User: How can a nanobody grip a surface where acidic side chains, which favour water, sit among aromatic rings and exposed backbone? The target is a putative ribosomal protein L11 methyltransferase from Protochlamydia, possibly just one domain of it.

Target: MKEFYRLSFQNKLSLEEAWQELEMAGLELAYGEEEDDKVILYLYLNSSEEICSYSWIDTYEKTTLSPIDWEAQWASHGLDFHDGAVHVSFEAYGKEAKSIMLKPGPGFGDLSHPTTHLVLRLMARFINGQSIVDIGSGSGVLSLAAIAMGASFAYGIDIDPAAIEHAVQNAAFNQMDASCHFCLPGDFQFNSLDAPLIVMNMISSEQQVAWESLPILHALPGLRLVSGIRQEEREAYMNQVKSWGWTLKEEIEQDGWLGFCFTSAS

Starting nanobody: QVQLVESGGGLVQPRGSLRLSCAASGFKLRFAIVSWYRQAPGKEREMVSTIIGSGGTTNYSDSVKGRFTISRDNAKNTVYLHMNSLKPEDTAVYYCNALLPTRNPWGQGTQVTVSS

Backbone model:
Amino acid sequence: MKEFYRLSFQNKLSLEEAWQELEMAGLELAYGEEEDDKVILYLYLNSSEEICSYSWIDTYEKTTLSPIDWEAQWASHGLDFHDGAVHVSFEAYGKEAKSIMLKPGPGFGDLSHPTTHLVLRLMARFINGQSIVDIGSGSGVLSLAAIAMGASFAYGIDIDPAAIEHAVQNAAFNQMDASCHFCLPGDFQFNSLDAPLIVMNMISSEQQVAWESLPILHALPGLRLVSGIRQEEREAYMNQVKSWGWTLKEEIEQDGWLGFCFTSAS
Amino acid sequence: QVQLVESGGGLVQPRGSLRLSCAASGFKLRFAIVSWYRQAPGKEREMVSTIIGSGGTTNYSDSVKGRFTISRDNAKNTVYLHMNSLKPEDTAVYYCNALLPTRNPWGQGTQVTVSS
Repeated sequence: MKEFYRLSFQNKLSLEEAWQELEMAGLELAYGEEEDDKVILYLYLNSSEEICSYSWIDTYEKTTLSPIDWEAQWASHGLDFHDGAVHVSFEAYGKEAKSIMLKPGPGFGDLSHPTTHLVLRLMARFINGQSIVDIGSGSGVLSLAAIAMGASFAYGIDIDPAAIEHAVQNAAFNQMDASCHFCLPGDFQFNSLDAPLIVMNMISSEQQVAWESLPILHALPGLRLVSGIRQEEREAYMNQVKSWGWTLKEEIEQDGWLGFCFTSAS
Repeated sequence: QVQLVESGGGLVQPRGSLRLSCAASGFKLRFAIVSWYRQAPGKEREMVSTIIGSGGTTNYSDSVKGRFTISRDNAKNTVYLHMNSLKPEDTAVYYCNALLPTRNPWGQGTQVTVSS
């Protein structure tokens, strides 16, 4: 029965070179990582004697797979995670000196997705002091980003009470609680928003459900910034949007995902 | 920095098929343990399938065995989940996960909806 081992070395072979050498030796490799000149590699061995002759291995030990670490997951999404929060800078969108911080939570994967990047790019172009409505607000990232980008107020709408609570906490954490309001669709009251910018980042089937629950916003004149559409869905989605009477103002693409700015004249 | 991007979700008819993709940046998937997980509304996240190591050893949960296939394309740095014979019970957000020695990235998920 093979046992699980961790080995490491520094300033020797690359991960690629070590992986190839051990694989060619017929060893069963599991996973590995290289950062700078440090390599960590895990494999299955009948005994440590199978690797003791490799002079480039600095250490090895018998071990087991670690359980999933949710905080490490958040740190590893390619985000600036430190001091208990993800730090999001808007420098890439021309908003130098603007940033937000988000606490860890179950709905937090959206910052690393191309659709989030697409919506943020559109928001940076079209926000100019107006209110915004963030449909499917989740952790509140787009609402908070909108305030950081110069929106006057952000309304976040979500069907999940836990997401609303998380978004409220994130707004307070950023000292934006006076500029944001998060609520369920049934609690949303649209009184006098003058041409708000509507933002929606969700897949096409969820968009349909959201619009059906918010018919006043669906019909409202003005701009919508929308993502969550695959390139292969474009034709069908554009036909649906045309049936709503919306017109295309802007289209951008990233990694097979599409982002749009539409206008509704009503 | 390491990222995973899922794609290929959508609305599909019962007994239909769908292919999910998980593309990695910042690391090579062949050096990671790559898993698909799913989470249906009101349920805990559950493992669906895993592909491990140099040999590409695969594992499947009992609920998908025989219907789903995980595969890896090292040249494209992408892992796939081929889903066949889909059922309404397969409706969930599907997440890609990679386990590295010091990192455990997750994708944001892709929605799969099987109509009834």

Reply: It has to cover the nonpolar patches while giving partners to the polar groups it buries. All structures and binding effects here are model predictions, with no assay behind them. Numbering is sequential along each chain, not by an antibody scheme. Each step is compared with the reference, the best design up to that point.

User: Is complex formation favoured or disfavoured by G53F?

Reply: Strongly disfavoured, the model predicts. Binder Gly53, in CDR2, makes a backbone hydrogen bond with target Ala30, on a strand. With phenylalanine, no reliable binding geometry emerges. Such a close approach of backbones probably leaves no room for a ring.

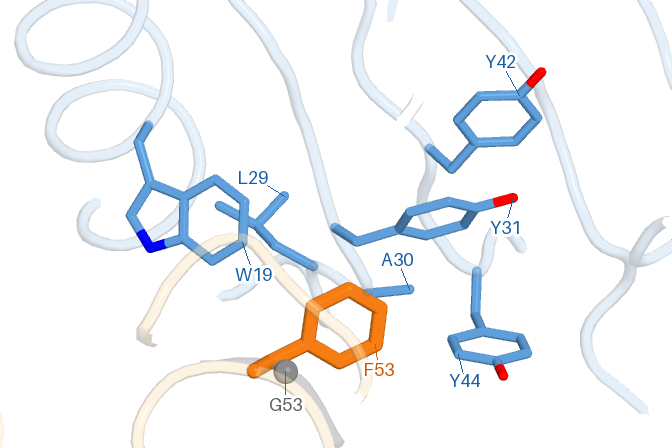
G53F near target Trp19, Leu29 and Ala30, with the old side chain gray, the new one orange and target residues blue. Here and below, any dashes link polar atoms that lie close in one sampled model; only those that persist from model to model count as bonds in the text.

User: Gain, loss or no change from G55M?

Reply: A predicted gain. Binder Gly55, also in CDR2, has no lasting target contact, whereas methionine lies against target Glu28 as the pose shifts. Its flexible chain may cover the glutamate's nonpolar stem. G55M joins the reference.

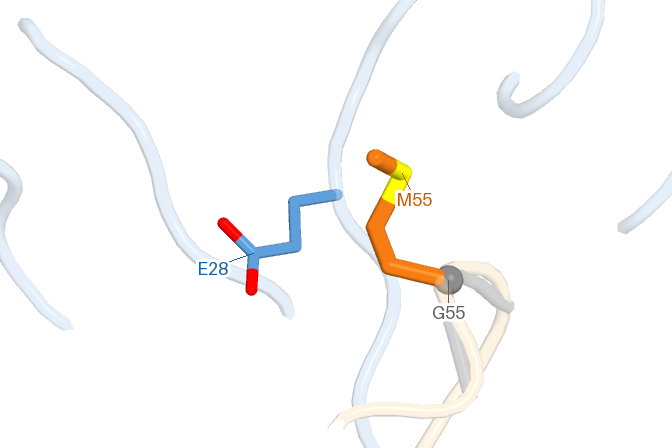
G55M beside target Glu28.

User: Does F31P/I33M/L99I push affinity up or down?

Reply: Far down, by prediction, and the complex is no longer modelled with confidence. In CDR1, binder Phe31 rests on target Leu15, Glu16 and Trp19 and pairs its backbone with Gly32, while binder Ile33 touches target Tyr31 and Ile68. Leu99, in CDR3, only grazes target Tyr31. Proline lacks both the aromatic ring and the backbone NH, making it a suspect, but the three substitutions cannot be separated.

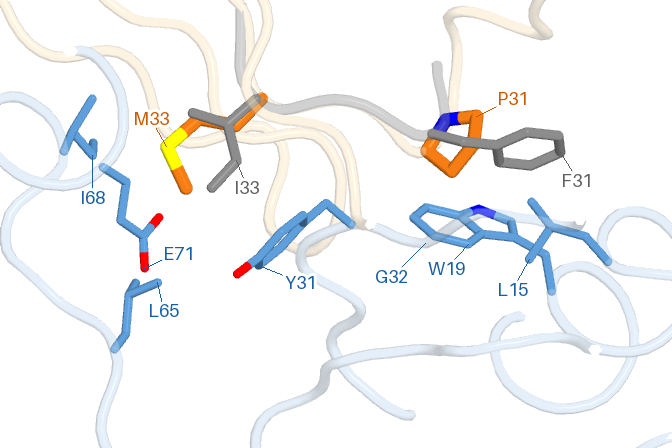
F31P and I33M near target Leu15, Trp19, Tyr31 and Ile68.

User: How does F31W/I33Y/T50S stack up against the reference?

Reply: Far behind in predicted binding, with no dependable placement on the target. The same CDR1 positions receive bulkier side chains, and binder Thr50 in CDR2, which touches target Ile68, loses a methyl group. Crowding is plausible, though no single substitution can be blamed.

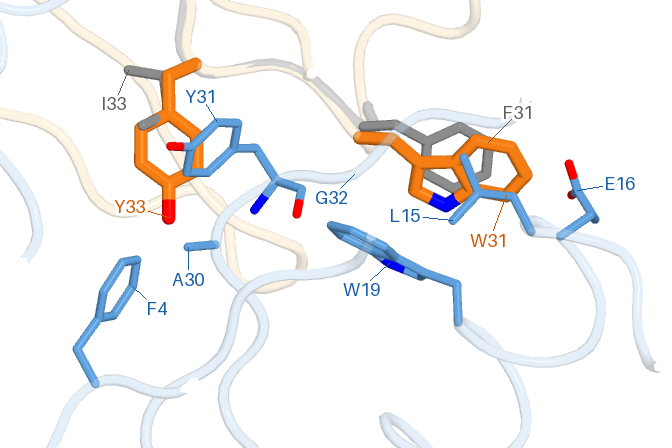
I33Y and F31W near target Leu15, Trp19 and Tyr31.

User: Is the complex favoured or disfavoured by P101I?

Reply: Neither; predicted binding is about the same. Binder Pro101, in CDR3, nestles against target Tyr31, Gly32, Glu33, Ile40 and Tyr42. Isoleucine keeps these contacts and adds a backbone hydrogen bond to Glu33. The pose shifts, with binder Lys43 gaining a salt bridge to target Glu206 and binder Ile52 leaving target Ile68. Either nonpolar residue seems to fit, and proline stays.

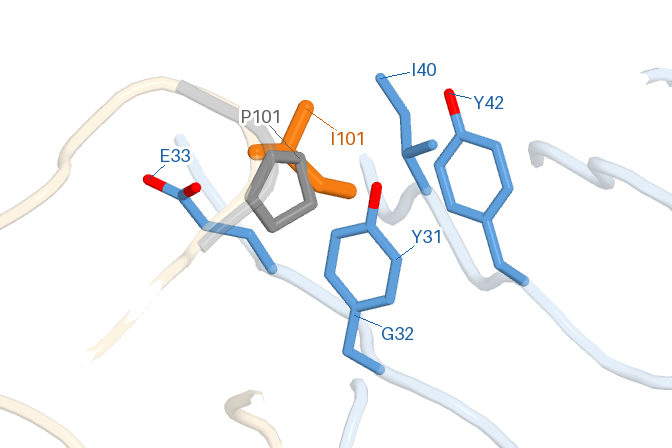
P101I among target Tyr31, Glu33, Ile40 and Tyr42.

User: Gain, loss or no change from S54R?

Reply: A large predicted loss. Binder Ser54, in CDR2, tucks against target Trp19, Glu23 and Leu29, hydrogen bonding to the Leu29 backbone through both its own backbone and its hydroxyl. Arginine yields no credible complex. Despite the nearby acid, the niche is probably too small for it.

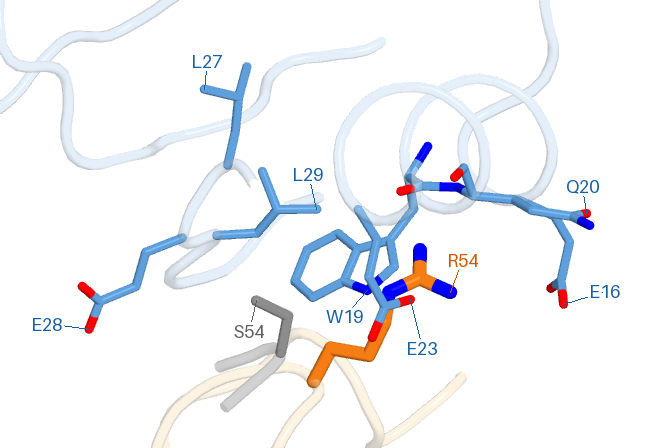
S54R near target Trp19, Glu23 and Leu29.

User: What is your view of G53S/S54K/N97P: affinity up or down?

Reply: Sharply down in the model, which cannot place the binder reliably. Both CDR2 residues that bond to target Leu29 and Ala30 grow larger. Binder Asn97, in CDR3, has no steady target contact, but proline there could distort the loop's base. The individual effects remain unknown.

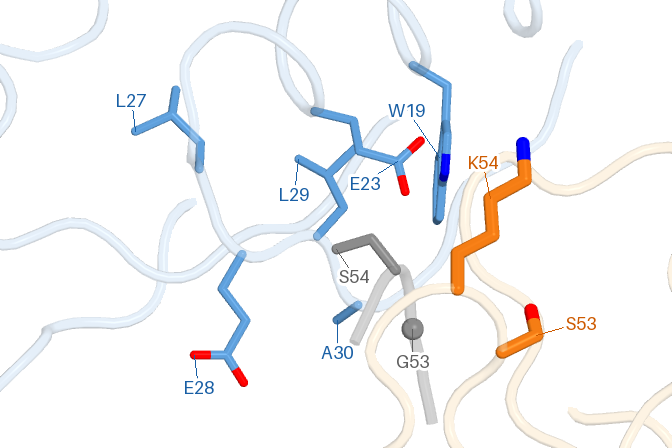
S54K and G53S near target Trp19, Leu29 and Ala30.

User: Where does G53L stand against the reference?

Reply: Far behind, as predicted binding goes. Glycine's backbone pairing with target Ala30 gives way to an uncertain pose. Leucine fares like phenylalanine, suggesting that bulk, aromatic or not, is the problem.

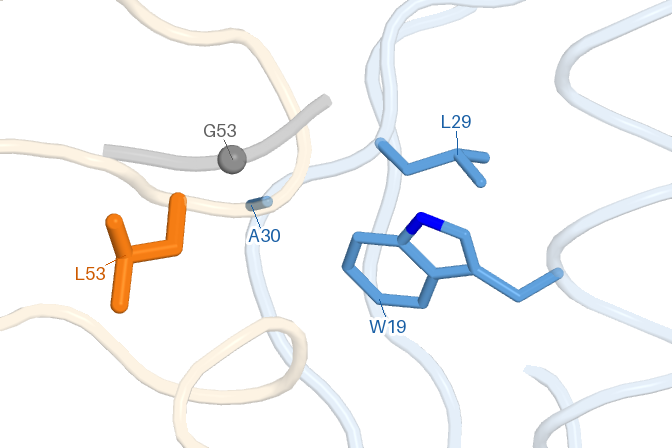
G53L near target Trp19, Leu29 and Ala30.

User: Does M55W favour or disfavour the complex?

Reply: Neither, according to the prediction. The pose shifts, but tryptophan leans on target Glu28 just as methionine does. This position seems to have room for bulk without rewarding the extra size. Methionine is kept.

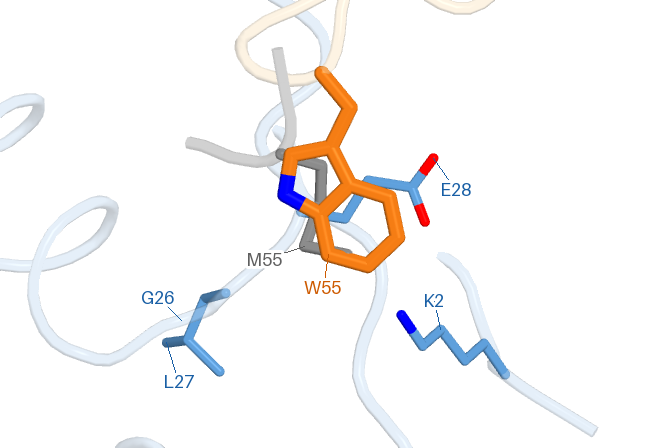
M55W near target Leu27 and Glu28.

User: Gain, loss or no change from S54I?

Reply: A large loss is predicted, with no trustworthy pose. Isoleucine lacks the hydroxyl that bonds to the backbone of target Leu29, and it is bulkier than serine. Together with arginine's result, this suggests a need for something small and polar.

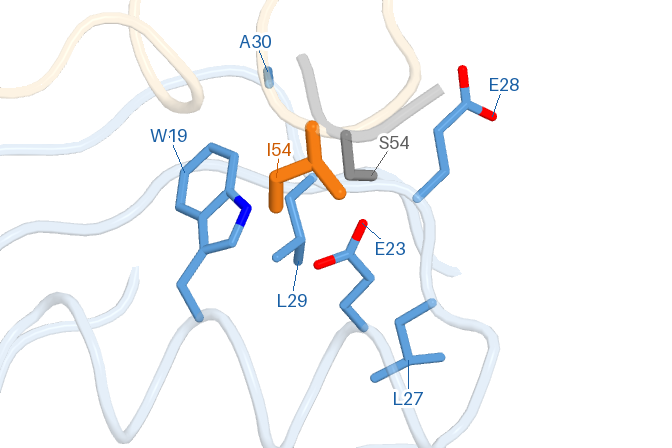
S54I near target Trp19, Glu23 and Leu29.

User: Would L99R move affinity up or down?

Reply: Up, the model says. Binder Leu99 hardly reaches target Tyr31, while the longer arginine donates a hydrogen bond to the backbone of target Ser66. As the pose shifts, binder Leu11, Ile33 and Gln39 gain contacts with target Glu232, Leu65 and Gly109 respectively, and binder Ile52 loses target Ile68. The benefit may come from both the bond and the repositioning. L99R is carried forward.

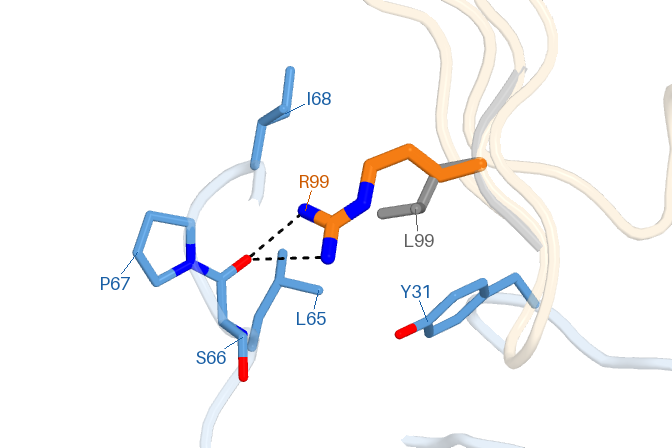
L99R near target Tyr31, Ser66 and Ile68.

User: How does A32V compare with the reference?

Reply: It falls far behind in predicted binding. Binder Ala32, in CDR1, brushes target Ala30 and Tyr31, and valine adds only a faint touch on Gly32, which explains little. However, the pose moves, and the three contacts gained with L99R disappear. The branched side chain may disturb how the loop sits.

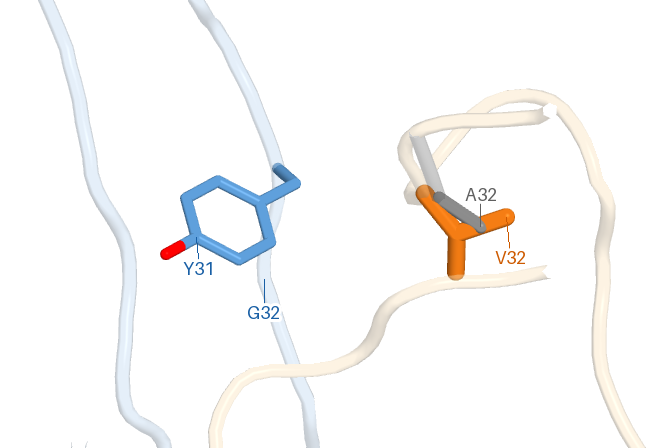
A32V beside target Tyr31 and Gly32.

User: Is complex formation favoured or disfavoured by R30F?

Reply: Heavily disfavoured in the prediction. Binder Arg30, in CDR1, forms salt bridges with Glu16 and Glu23 on a target helix. Phenylalanine trades these for contact with Trp19, the pose shifts, and the same three contacts are lost. Aromatic packing apparently cannot replace the charge pairing.

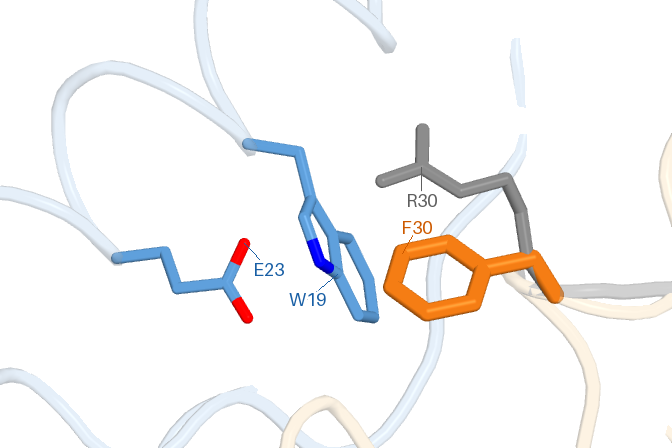
R30F near target Trp19 and Glu23.

User: Gain, loss or no change from K28R/T102S/N104L?

Reply: A predicted gain. In CDR1, binder Lys28 has a salt bridge to target Glu16, but arginine holds no steady contact. In CDR3, Ser102 preserves threonine's hydrogen bonds to target Glu33, and Leu104 keeps asparagine's contact with target Gln73 while also reaching Ile68. Framework contacts around target Pro106 to Gly109 rearrange, with binder Trp106 gaining target Phe108. Leucine's nonpolar packing could explain the gain, but it is not tested alone. All three enter the reference.

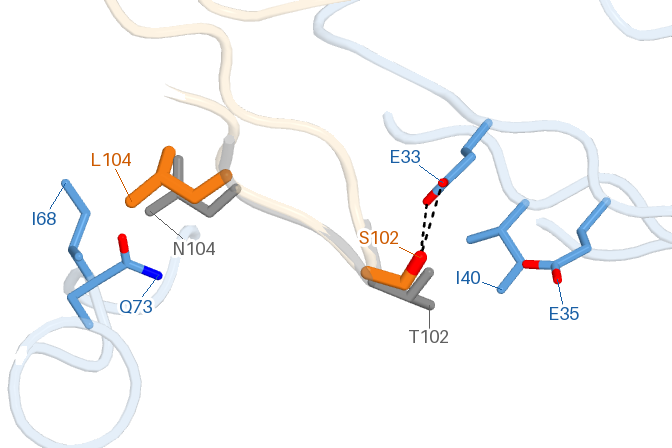
T102S and N104L near target Glu33, Ile68 and Gln73.

User: Does P101D push affinity up or down?

Reply: Steeply down, by prediction. Aspartate makes a hydrogen bond to target Tyr42, but gives up proline's packing and places a negative charge near target Glu33. Binder Tyr37, Gln39 and Pro41 also lose contacts. Since isoleucine is tolerated here, repulsion and lost nonpolar surface are the likely causes.

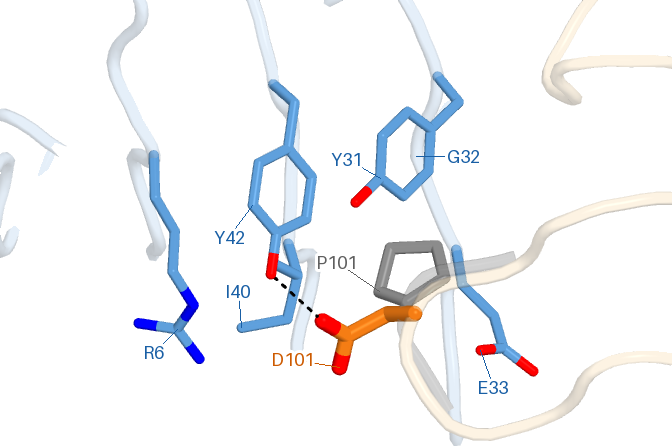
P101D among target Tyr31, Glu33, Ile40 and Tyr42.

User: Which design comes out best overall?

Reply: The one carrying K28R/G55M/L99R/T102S/N104L. Its predicted binding is far better than the starting design's, and its interface is modelled with confidence.

Final nanobody: QVQLVESGGGLVQPRGSLRLSCAASGFRLRFAIVSWYRQAPGKEREMVSTIIGSMGTTNYSDSVKGRFTISRDNAKNTVYLHMNSLKPEDTAVYYCNARLPSRLPWGQGTQVTVSS

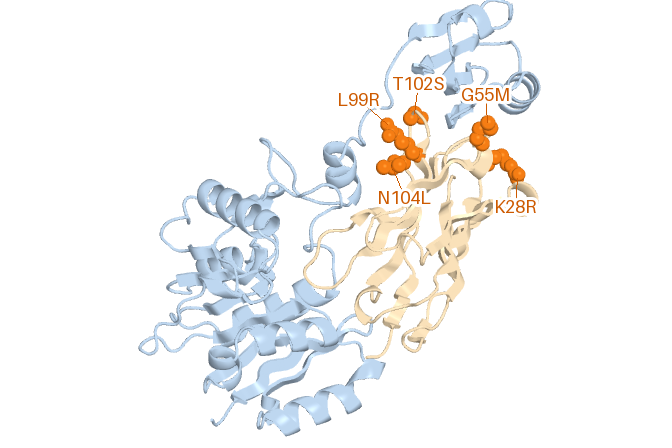
The whole final complex, with the target pale blue, the binder pale orange and side chains that differ from the start as orange spheres.

User: So what does this target want from a binder?

Reply: The predictions favour close backbone pairing along target Leu29 to Gly32, supplied by binder Phe31, Gly53 and Ser54, with small residues at 53 and 54 and alanine at neighbouring 32. They favour a positive side chain at binder position 30 for target Glu16 and Glu23, a nonpolar one at 101 against target Tyr31, Ile40 and Tyr42, and a long hydrogen-bond donor at 99 for the target Ser66 backbone. Methionine or tryptophan suits position 55.

The best design also presents a hydroxyl at 102 and Arg103 to target Glu33, and Leu104 to target Ile68, though their separate contributions are unknown. The same holds for the framework contacts, including binder Pro41 near target His113 and Trp257, and binder Trp106 against target Trp70 and Phe108.

The predictions argue against bulk at binder positions 53 and 54, valine at 32, swapping the charge at 30 for a ring, and an acid at 101 beside target Glu33.